# Designing a minibinder for a molybdopterin synthase sulfur carrier subunit

The starting design is an 85-residue helical minibinder that lays its third and fourth helices against the target, a molybdopterin synthase sulfur carrier subunit from Gammaproteobacteria. Every structure and binding outcome described here is a computational estimate, and none has been measured.

Target sequence: MTITILFFAQTRERLQCSQLEWPLEQSMDVRSLIETLIAQHPHWKDILHEKLLCAVNQTLVDPLHILNAGDEVAFFPPVTGG

Starting binder sequence: PSARERRLAREFRELYAELRKVTPENAERLLEEGKKKYKRLVREVRGNPRFQANVEQAQFRALRAMDRAGYTNGDADRFLREVFQ

Predicted starting complex, target first:
Amino acid sequence: MTITILFFAQTRERLQCSQLEWPLEQSMDVRSLIETLIAQHPHWKDILHEKLLCAVNQTLVDPLHILNAGDEVAFFPPVTGG
Amino acid sequence: PSARERRLAREFRELYAELRKVTPENAERLLEEGKKKYKRLVREVRGNPRFQANVEQAQFRALRAMDRAGYTNGDADRFLREVFQ
């Protein structure tokens, strides 16, 4: 069982990664996913700890949103100037 | 919610529906046709915390639509700044 993780805009550029398939072995929220990604990619820490917005299945969610198998999880930076 | 707030919520739902229809084949046309309307809607709610999530949702749907259509990051950023800044 997997989820699809997508990165957009400057996040994609800075990580040099647009997409990955990620095994979802246990229930976790978006915040926990970020920490798991950093554990596997330590050089992503500063980028993923910046304020990012998250959408699950094209709907914006907060970091405590619980992920399910088959979810599409997108991370992208907020637009400045708002 | 007020009548104005109900209208604004409805307009955001319509915007989301329009952006869902974007394909690589129609993206340039649909995004250009919607640009003024989206800009006006975002401007009307600027600084209103009640609609912040709606604006962020619109931003994401526009970003995803442009990515699917093959826009460069520069072109996508230009559109987003024009509409959402």
């Amino acid at each position: 069982m997997t989820i699809t993780i997508l990165f957009f805009a400057q996040t994609r550029e800075r990580l040099q990664c647009s997409q990955l398939e990620w095994p979802l072995e246990q229930s976790m929220d978006v915040r926990s996913l970020i920490e798991t990604l950093i554990a596997q990619h330590p050089h992503w820490k500063d980028i993923l700890h910046e304020k990012l917005l998250c959408a699950v299945n094209q709907t914006l969610v907060d970091p405590l949103h619980i992920l399910n198998a088959g979810d599409e999880v997108a991370f992208f930076p907020p637009v400045t100037g708002g | 919610p007020s009548a104005r707030e109900r209208r604004l919520a409805r307009e955001f739902r319509e915007l989301y529906a329009e952006l869902r229809k974007v394909t690589p084949e129609n993206a340039e046309r649909l995004l250009e046709e919607g640009k003024k309307k989206y800009k006006r809607l975002v401007r009307e709610v600027r600084g209103n915390p009640r609609f912040q999530a709606n604006v962020e949702q619109a931003q994401f749907r526009a970003l995803r639509a442009m990515d699917r259509a093959g826009y460069t990051n520069g072109d996508a950023d230009r559109f987003l700044r024009e509409v959402f800044q």

Helix 3 of the binder crosses the target's strands and adjoining loops, with F60 and L63 against target F8 and F76. On one side, binder E56, Q57, R61 and R64 meet the stretch around target Q58 and L60. On the other, binder D67 and N73 reach target R12 and E13. Binder Q59, F84 and Q85 lie along the target's C-terminal loop, from P77 to T80.

Each candidate is made from, and compared with, the best design so far, called the parent sequence.

## 1. Candidate F60Q

Against the parent sequence, F60Q is predicted to bind far more weakly. The binder's F60, on helix 3, nestles among target F8, A55, Q58, A74 and F76, a largely nonpolar patch. With glutamine there, the complex cannot be modelled reliably. A flexible, polar amide is probably a poor substitute for a ring that fills this space, and the edit is dropped.

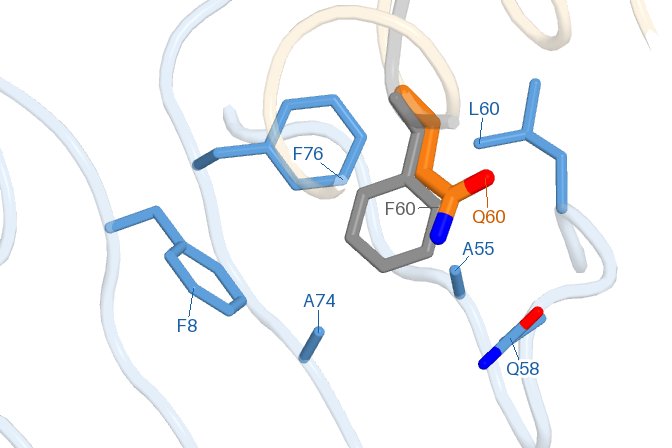
F60Q among target F8, A55, Q58, L60, A74 and F76, with the old side chain gray, the new one orange and the target's residues blue. Here and below, any dashes link polar atoms that lie close in one sampled model; a bond that most other predictions lack is treated as absent in the text.

## 2. Candidate Q57K

With Q57K, predicted affinity declines. The binder's Q57, also on helix 3, hydrogen-bonds to the backbone of target Q58 and L60 and rests against T59. Lysine only grazes Q58 and L60. A glutamine amide can both donate and accept hydrogen bonds, whereas lysine can only donate, which may explain the poorer match. Q57 stays.

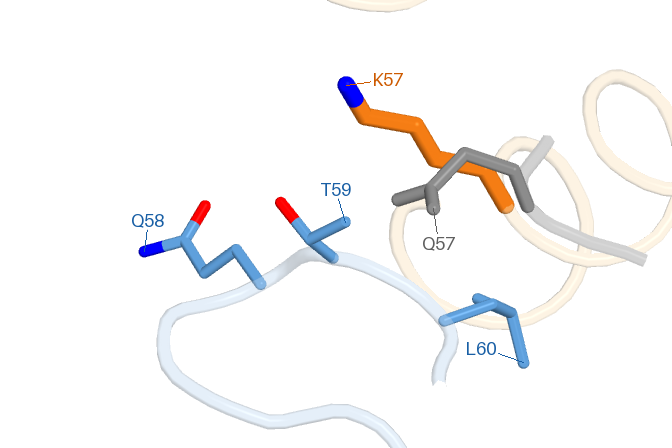
Q57K beside target Q58, T59 and L60.

## 3. Candidate L80R

L80R is predicted to make a worse binder. The leucine on helix 4 brushes target V79, while arginine makes a similarly faint contact with target A9. Elsewhere, binder Q59 loses its hydrogen bond to the backbone of target P77. The charged side chain may unsettle the fit along this nonpolar loop, and it is not kept.

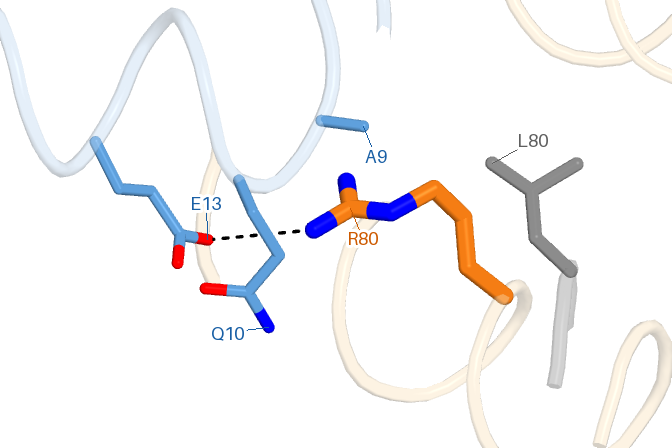
L80R near target A9, Q10 and E13, with the old binder laid onto the new pose.

## 4. Candidate N73D

Following N73D, the modelled complex is more stable. The asparagine on helix 4 touches and hydrogen-bonds to target E13. Aspartate, almost the same shape, stays against E13 and forms a salt bridge with target R12. That attraction seems to outweigh both the nearby negative charge of E13 and a lost contact between binder R64 and target Q58. N73D enters the parent sequence.

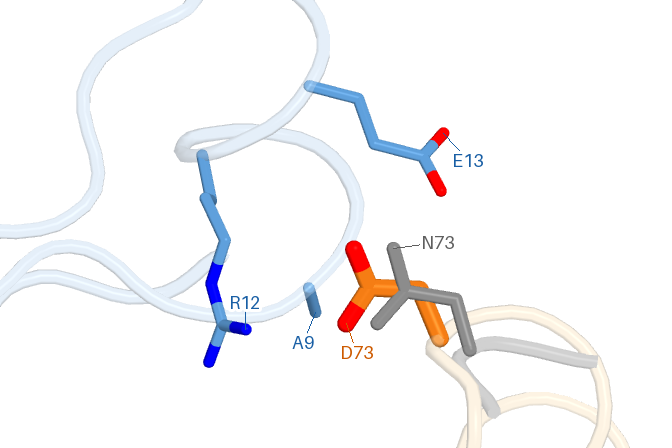
N73D beside target A9, R12 and E13.

## 5. Candidate E56V

E56V is expected to bind more loosely than the parent sequence. Glutamate and valine at this helix 3 position both lie against target L53 and L60. Binder R64 regains target Q58, but binder F84 leaves target V79. Although valine is nonpolar, it is short and branches next to the backbone, which may suit this helical site poorly. The edit is set aside.

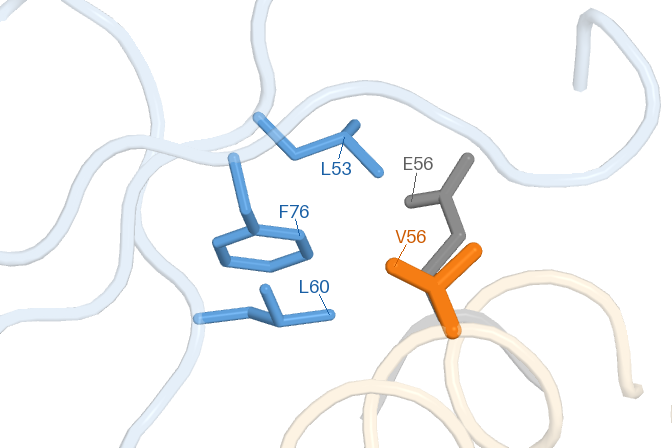
E56V near target L53, L60 and F76.

## 6. Candidate D67L

In the prediction, D67L appears to impair binding severely. The binder's D67, on helix 3, sits against target F8 and forms a salt bridge with R12. The leucine variant yields no dependable binding arrangement. Leucine could in principle cover an aromatic ring, but it cannot pair with arginine, so the lost charge is a likely cause. D67 remains.

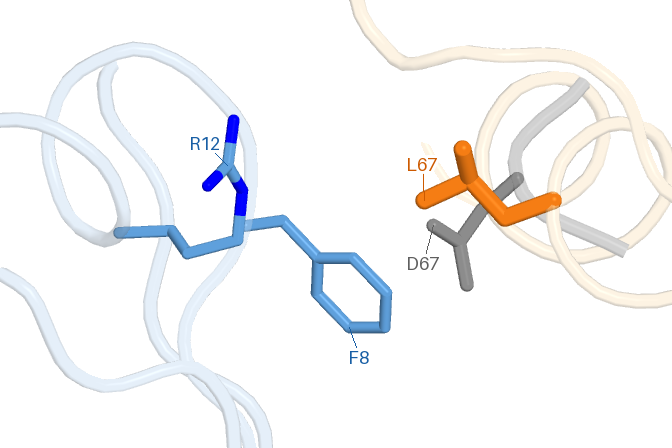
D67L beside target F8 and R12.

## 7. Candidate R61N, L63F, Q85T

Together, R61N, L63F and Q85T give weaker predicted binding than the parent sequence. On helix 3, N61 lacks the arginine's hydrogen bond to the backbone of target Q58, and F63 touches target F8 and A9 where leucine met F8 and F76. At the binder's tip, T85 trades faint contacts with target V79 and T80 for one with G81. Binder Q59 also loses its bond to target P77. The larger ring may fit less well beside F76, but no edit is isolated, and all are discarded.

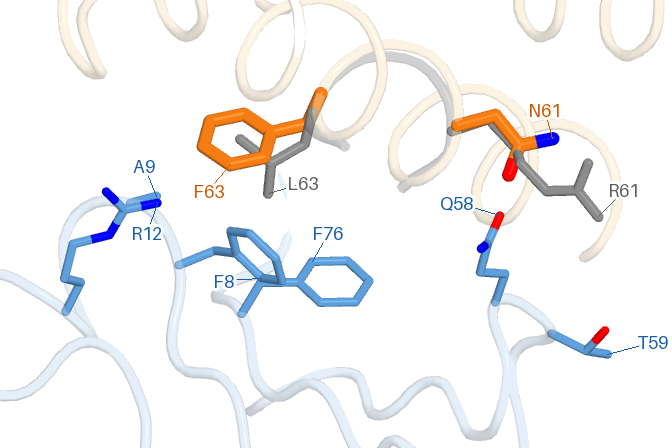
L63F and R61N with target F8, A9, R12, Q58, T59 and F76.

## 8. Candidate E56Q, Q57N, R68Y

Predicted affinity falls sharply with E56Q, Q57N and R68Y. The binder's Q56 keeps target L53 but loses L60, and Y68 gives up the arginine's slight contact with target Q58. Binder N57 retains an amide, yet no longer bonds to the backbone of target Q58 and L60, perhaps because it is one carbon too short. This echoes Q57K, though the other edits may share the cost. The parent sequence stands.

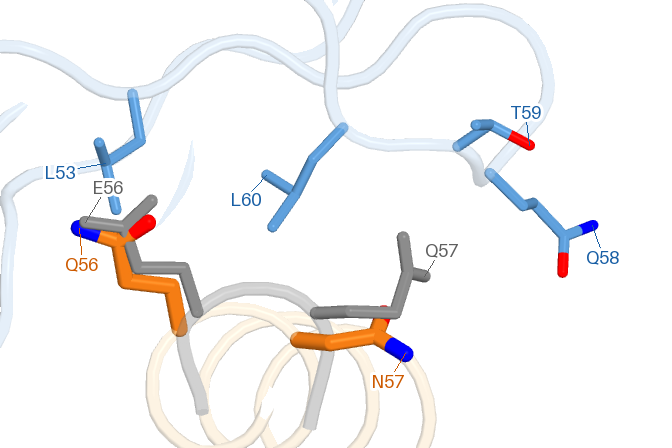
E56Q and Q57N near target L53, Q58, T59 and L60.

## 9. Candidate F84L

For F84L, the prediction shows essentially no difference. Both side chains, on helix 4, rest against target V79. Binder Q59 gains a contact with target F76, while binder L63 loses one with F8. The site seems to accept a nonpolar group whether aromatic or not. With nothing gained, F84 is retained.

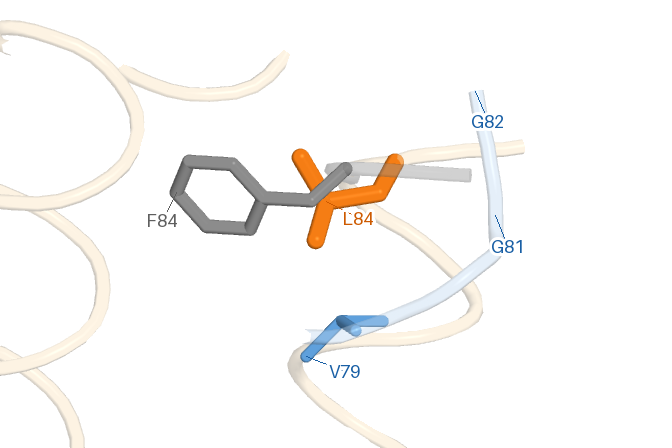
F84L beside target V79, G81 and G82.

## 10. Candidate A53R, A62F, R81E

After A53R, A62F and R81E, the complex is computed to be more stable. The binder's A53, on helix 3, has no lasting contact with the target, whereas arginine lies along target L60 and forms a salt bridge with target D62. Neither binder F62 nor E81 engages the target, and the old R81 only skimmed V79. Binder Q59 gains target F76, while binder D77 comes near the like charge of target E13.

The longer reach of R53 is a plausible source of the gain, but indirect effects of its companions cannot be excluded. All three edits are carried forward.

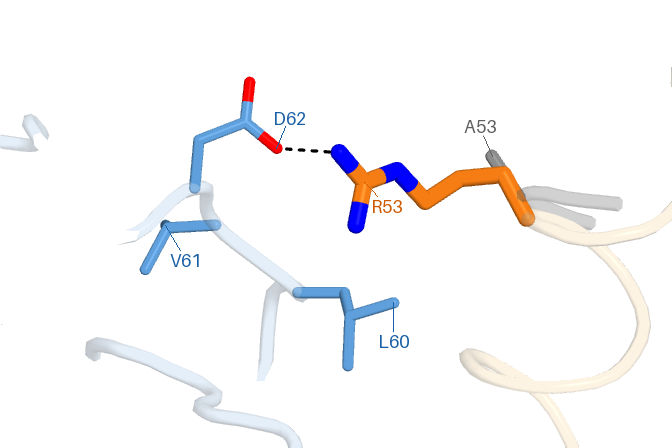
A53R beside target L60, V61 and D62.

## 11. Candidate E56L, L80F

The candidate with E56L and L80F is predicted to bind more tightly. Binder L56 keeps the contacts with target L53 and L60, now matching leucine with leucines, and it is longer and better suited to a helix than the earlier valine. On helix 4, F80 reaches target V79, where the parent's leucine makes no consistent contact.

Binder R53 exchanges its salt bridge with target D62 for a hydrogen bond to the backbone of L60. Binder Q59 gains a backbone bond to target V79, and R61 settles against target Q58. Better nonpolar coverage probably helps, although the edits cannot be credited separately. Both join the parent sequence.

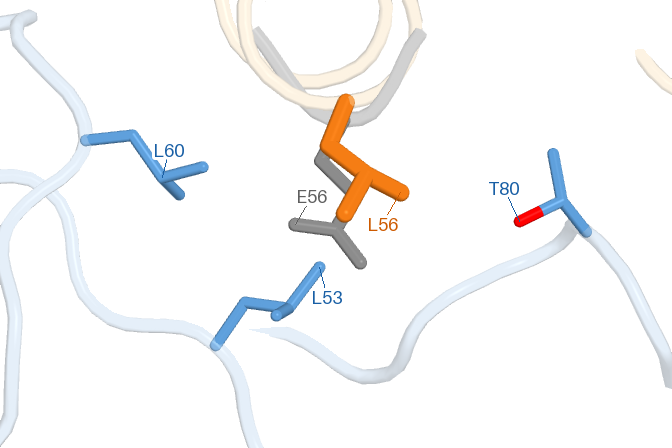
E56L with target L53, L60 and T80.

## 12. Candidate Q57Y, D67Q, F80W

Computationally, Q57Y, D67Q and F80W appear to damage binding badly. No trustworthy complex emerges, so only the old contacts can be examined. The edits remove the amide that bonds to target Q58 and L60, neutralize a partner of target R12, and enlarge the ring against target V79. Earlier single edits suggest that positions 57 and 67 are both sensitive, which leaves the effect of tryptophan unknown. None is kept.

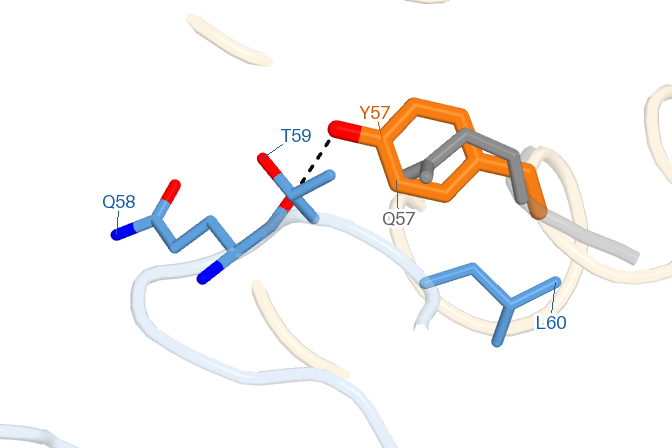
Q57Y beside target Q58, T59 and L60.

## 13. Candidate L56V, F60Y, D73F

Compared with the parent sequence, the L56V, F60Y and D73F candidate is predicted to be far weaker. Binder V56 and Y60 touch the same target residues as their predecessors. Binder F73 lies against target A9, Q10 and E13 but cannot form the salt bridge with R12. Binder Q59 loses its bond to target V79, while R64 gains Q58. The missing charge, the shorter valine and a hydroxyl in a nonpolar patch could each contribute. The set is rejected.

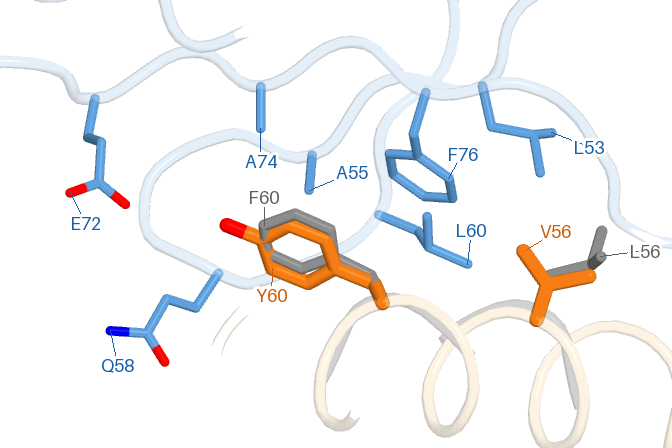
F60Y and L56V with target L53, A55, Q58, L60, E72, A74 and F76.

## 14. Candidate Q57E, R64W, D77E

Q57E, R64W and D77E bring a decline in computed affinity. Binder E57 only skims target Q58, T59 and L60, consistent with a carboxylate's inability to donate hydrogen bonds to backbone carbonyls. On helix 3, W64 contacts target F8 and Q58 but lacks the arginine's salt bridge with E72. Binder position 77 stays clear of the target with either acid. The individual costs are unresolved, and the parent sequence is unchanged.

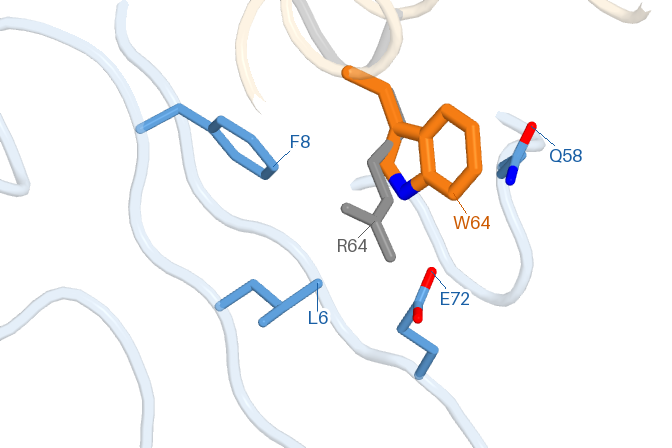
R64W near target L6, F8, Q58 and E72.

## 15. Candidate D77Y, F84D

The prediction for D77Y with F84D is worse than for the parent sequence. On helix 4, Y77 makes new contacts with target A9, Q10 and E13, including hydrogen bonds to E13 and the Q10 backbone. However, D84 only brushes target T80 and G81, where phenylalanine covered V79 and T80. Binder L63 gains target V79, but Q59 loses F76 and its bond to P77. Disruption along this loop may outweigh whatever tyrosine adds. Neither edit is adopted.

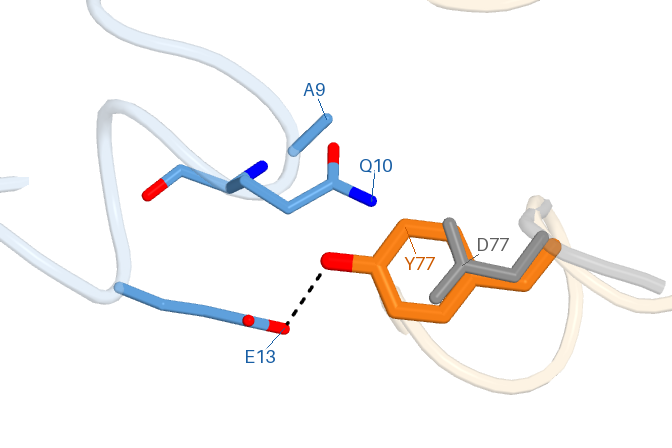
D77Y beside target A9, Q10 and E13.

## 16. Candidate R68S, D77V

Following R68S and D77V, the modelled complex is less stable. Serine gives up a marginal contact with target Q58, valine gains one with target Q10, and binder R64 shifts from target F8 to Q58. These small changes do not explain the result. Both edits are left behind.

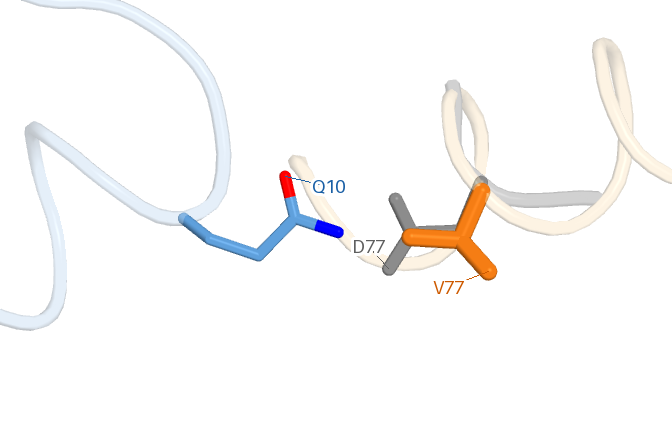
D77V near target Q10.

## 17. Candidate R43K

R43K is expected to bind about as well as the parent sequence. Neither side chain at this helix 2 position engages the target, and the positive charge is preserved, so little effect is unsurprising. R43 stays.

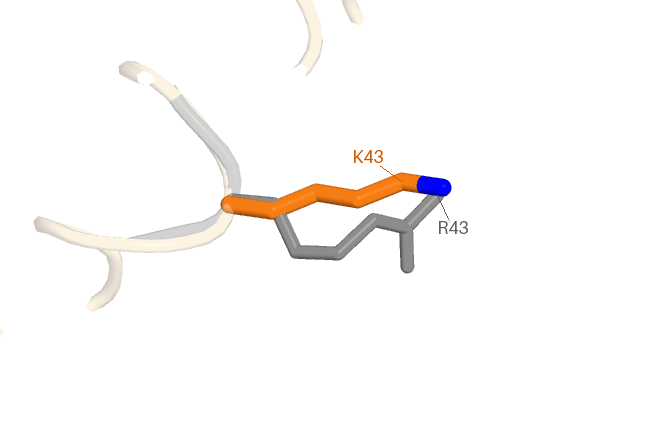
R43K, with no target residue close enough to be drawn.

## 18. Candidate R61M

In the model, R61M appears to improve binding. The arginine on helix 3 rests on target Q58 and hydrogen-bonds to its backbone, whereas methionine scarcely touches it. Binder R64 takes up contact with Q58 while losing target F8 and its salt bridge with E72. The contacts offer no clear explanation for the gain, but they suggest that neither polar bond is essential. R61M is carried forward.

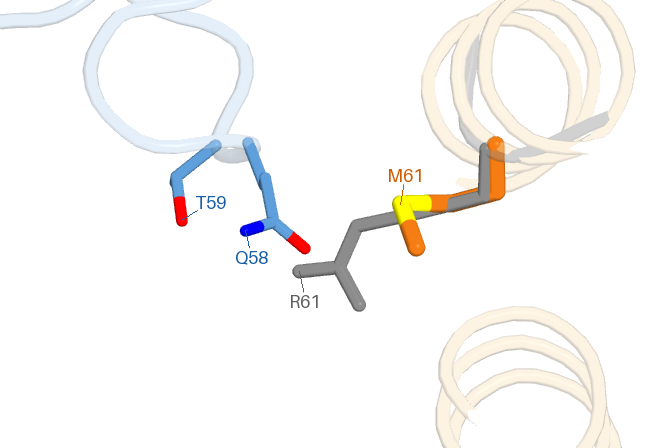
R61M beside target Q58 and T59.

## 19. Candidate F60D, L63Y, D73Y

Relative to the parent sequence, F60D, L63Y and D73Y give far weaker predicted binding, with no credible model of the complex. The edits replace the central ring with a charge, put a bulkier, more polar group where leucine met target F8 and F76, and remove a salt bridge with target R12. Given F60Q, the aspartate alone might suffice, though it is not isolated here. The edits are dropped.

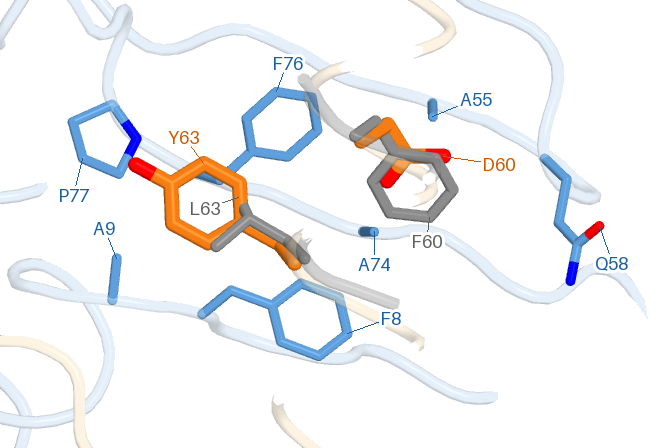
F60D and L63Y with target F8, A9, A55, Q58, A74, F76 and P77.

## The resulting design

The best design overall is candidate 18, which carries A53R, E56L, R61M, A62F, N73D, L80F and R81E. Its interface is modelled with confidence, and it is predicted to bind far better than the starting design.

Final binder sequence: PSARERRLAREFRELYAELRKVTPENAERLLEEGKKKYKRLVREVRGNPRFQRNVLQAQFMFLRAMDRAGYTDGDADRFFEEVFQ

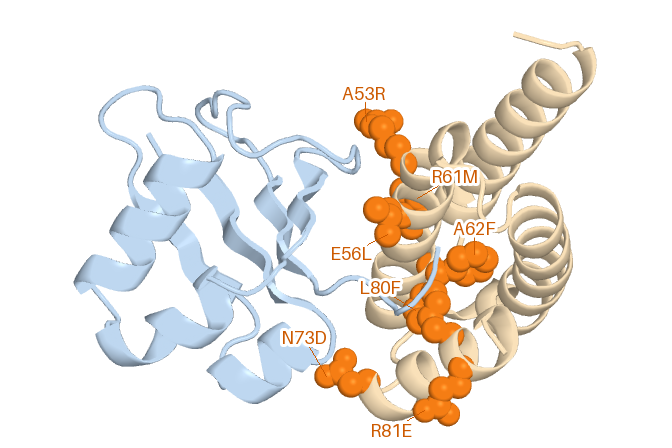
The whole final complex, with the target pale blue, the binder pale orange and the side chains that differ from the start as orange spheres.

## What this target wants from a binder

The predictions favor a nonpolar center, with binder F60 and L63 against the patch around target F8 and F76. Beside it, they favor glutamine at binder position 57 to bond with the backbone of target Q58 and L60, and aspartates at 67 and 73 to pair with target R12. Binder Q59, never varied, bonds to the backbone of target P77 and V79.

At the edges, the favored designs place L56 against target L53 and L60, R53 along target L60, and F80 against target V79, although these arrived in groups. Binder position 84 accepts phenylalanine or leucine, and methionine is preferred to arginine at 61 for unclear reasons.

The predictions argue against polar residues at binder position 60, substitutes for Q57, loss of either acid facing target R12, valine at 56 and arginine at 80. More tentatively, they discourage a charge at 84, where the target's V79 seems best served by a nonpolar neighbor.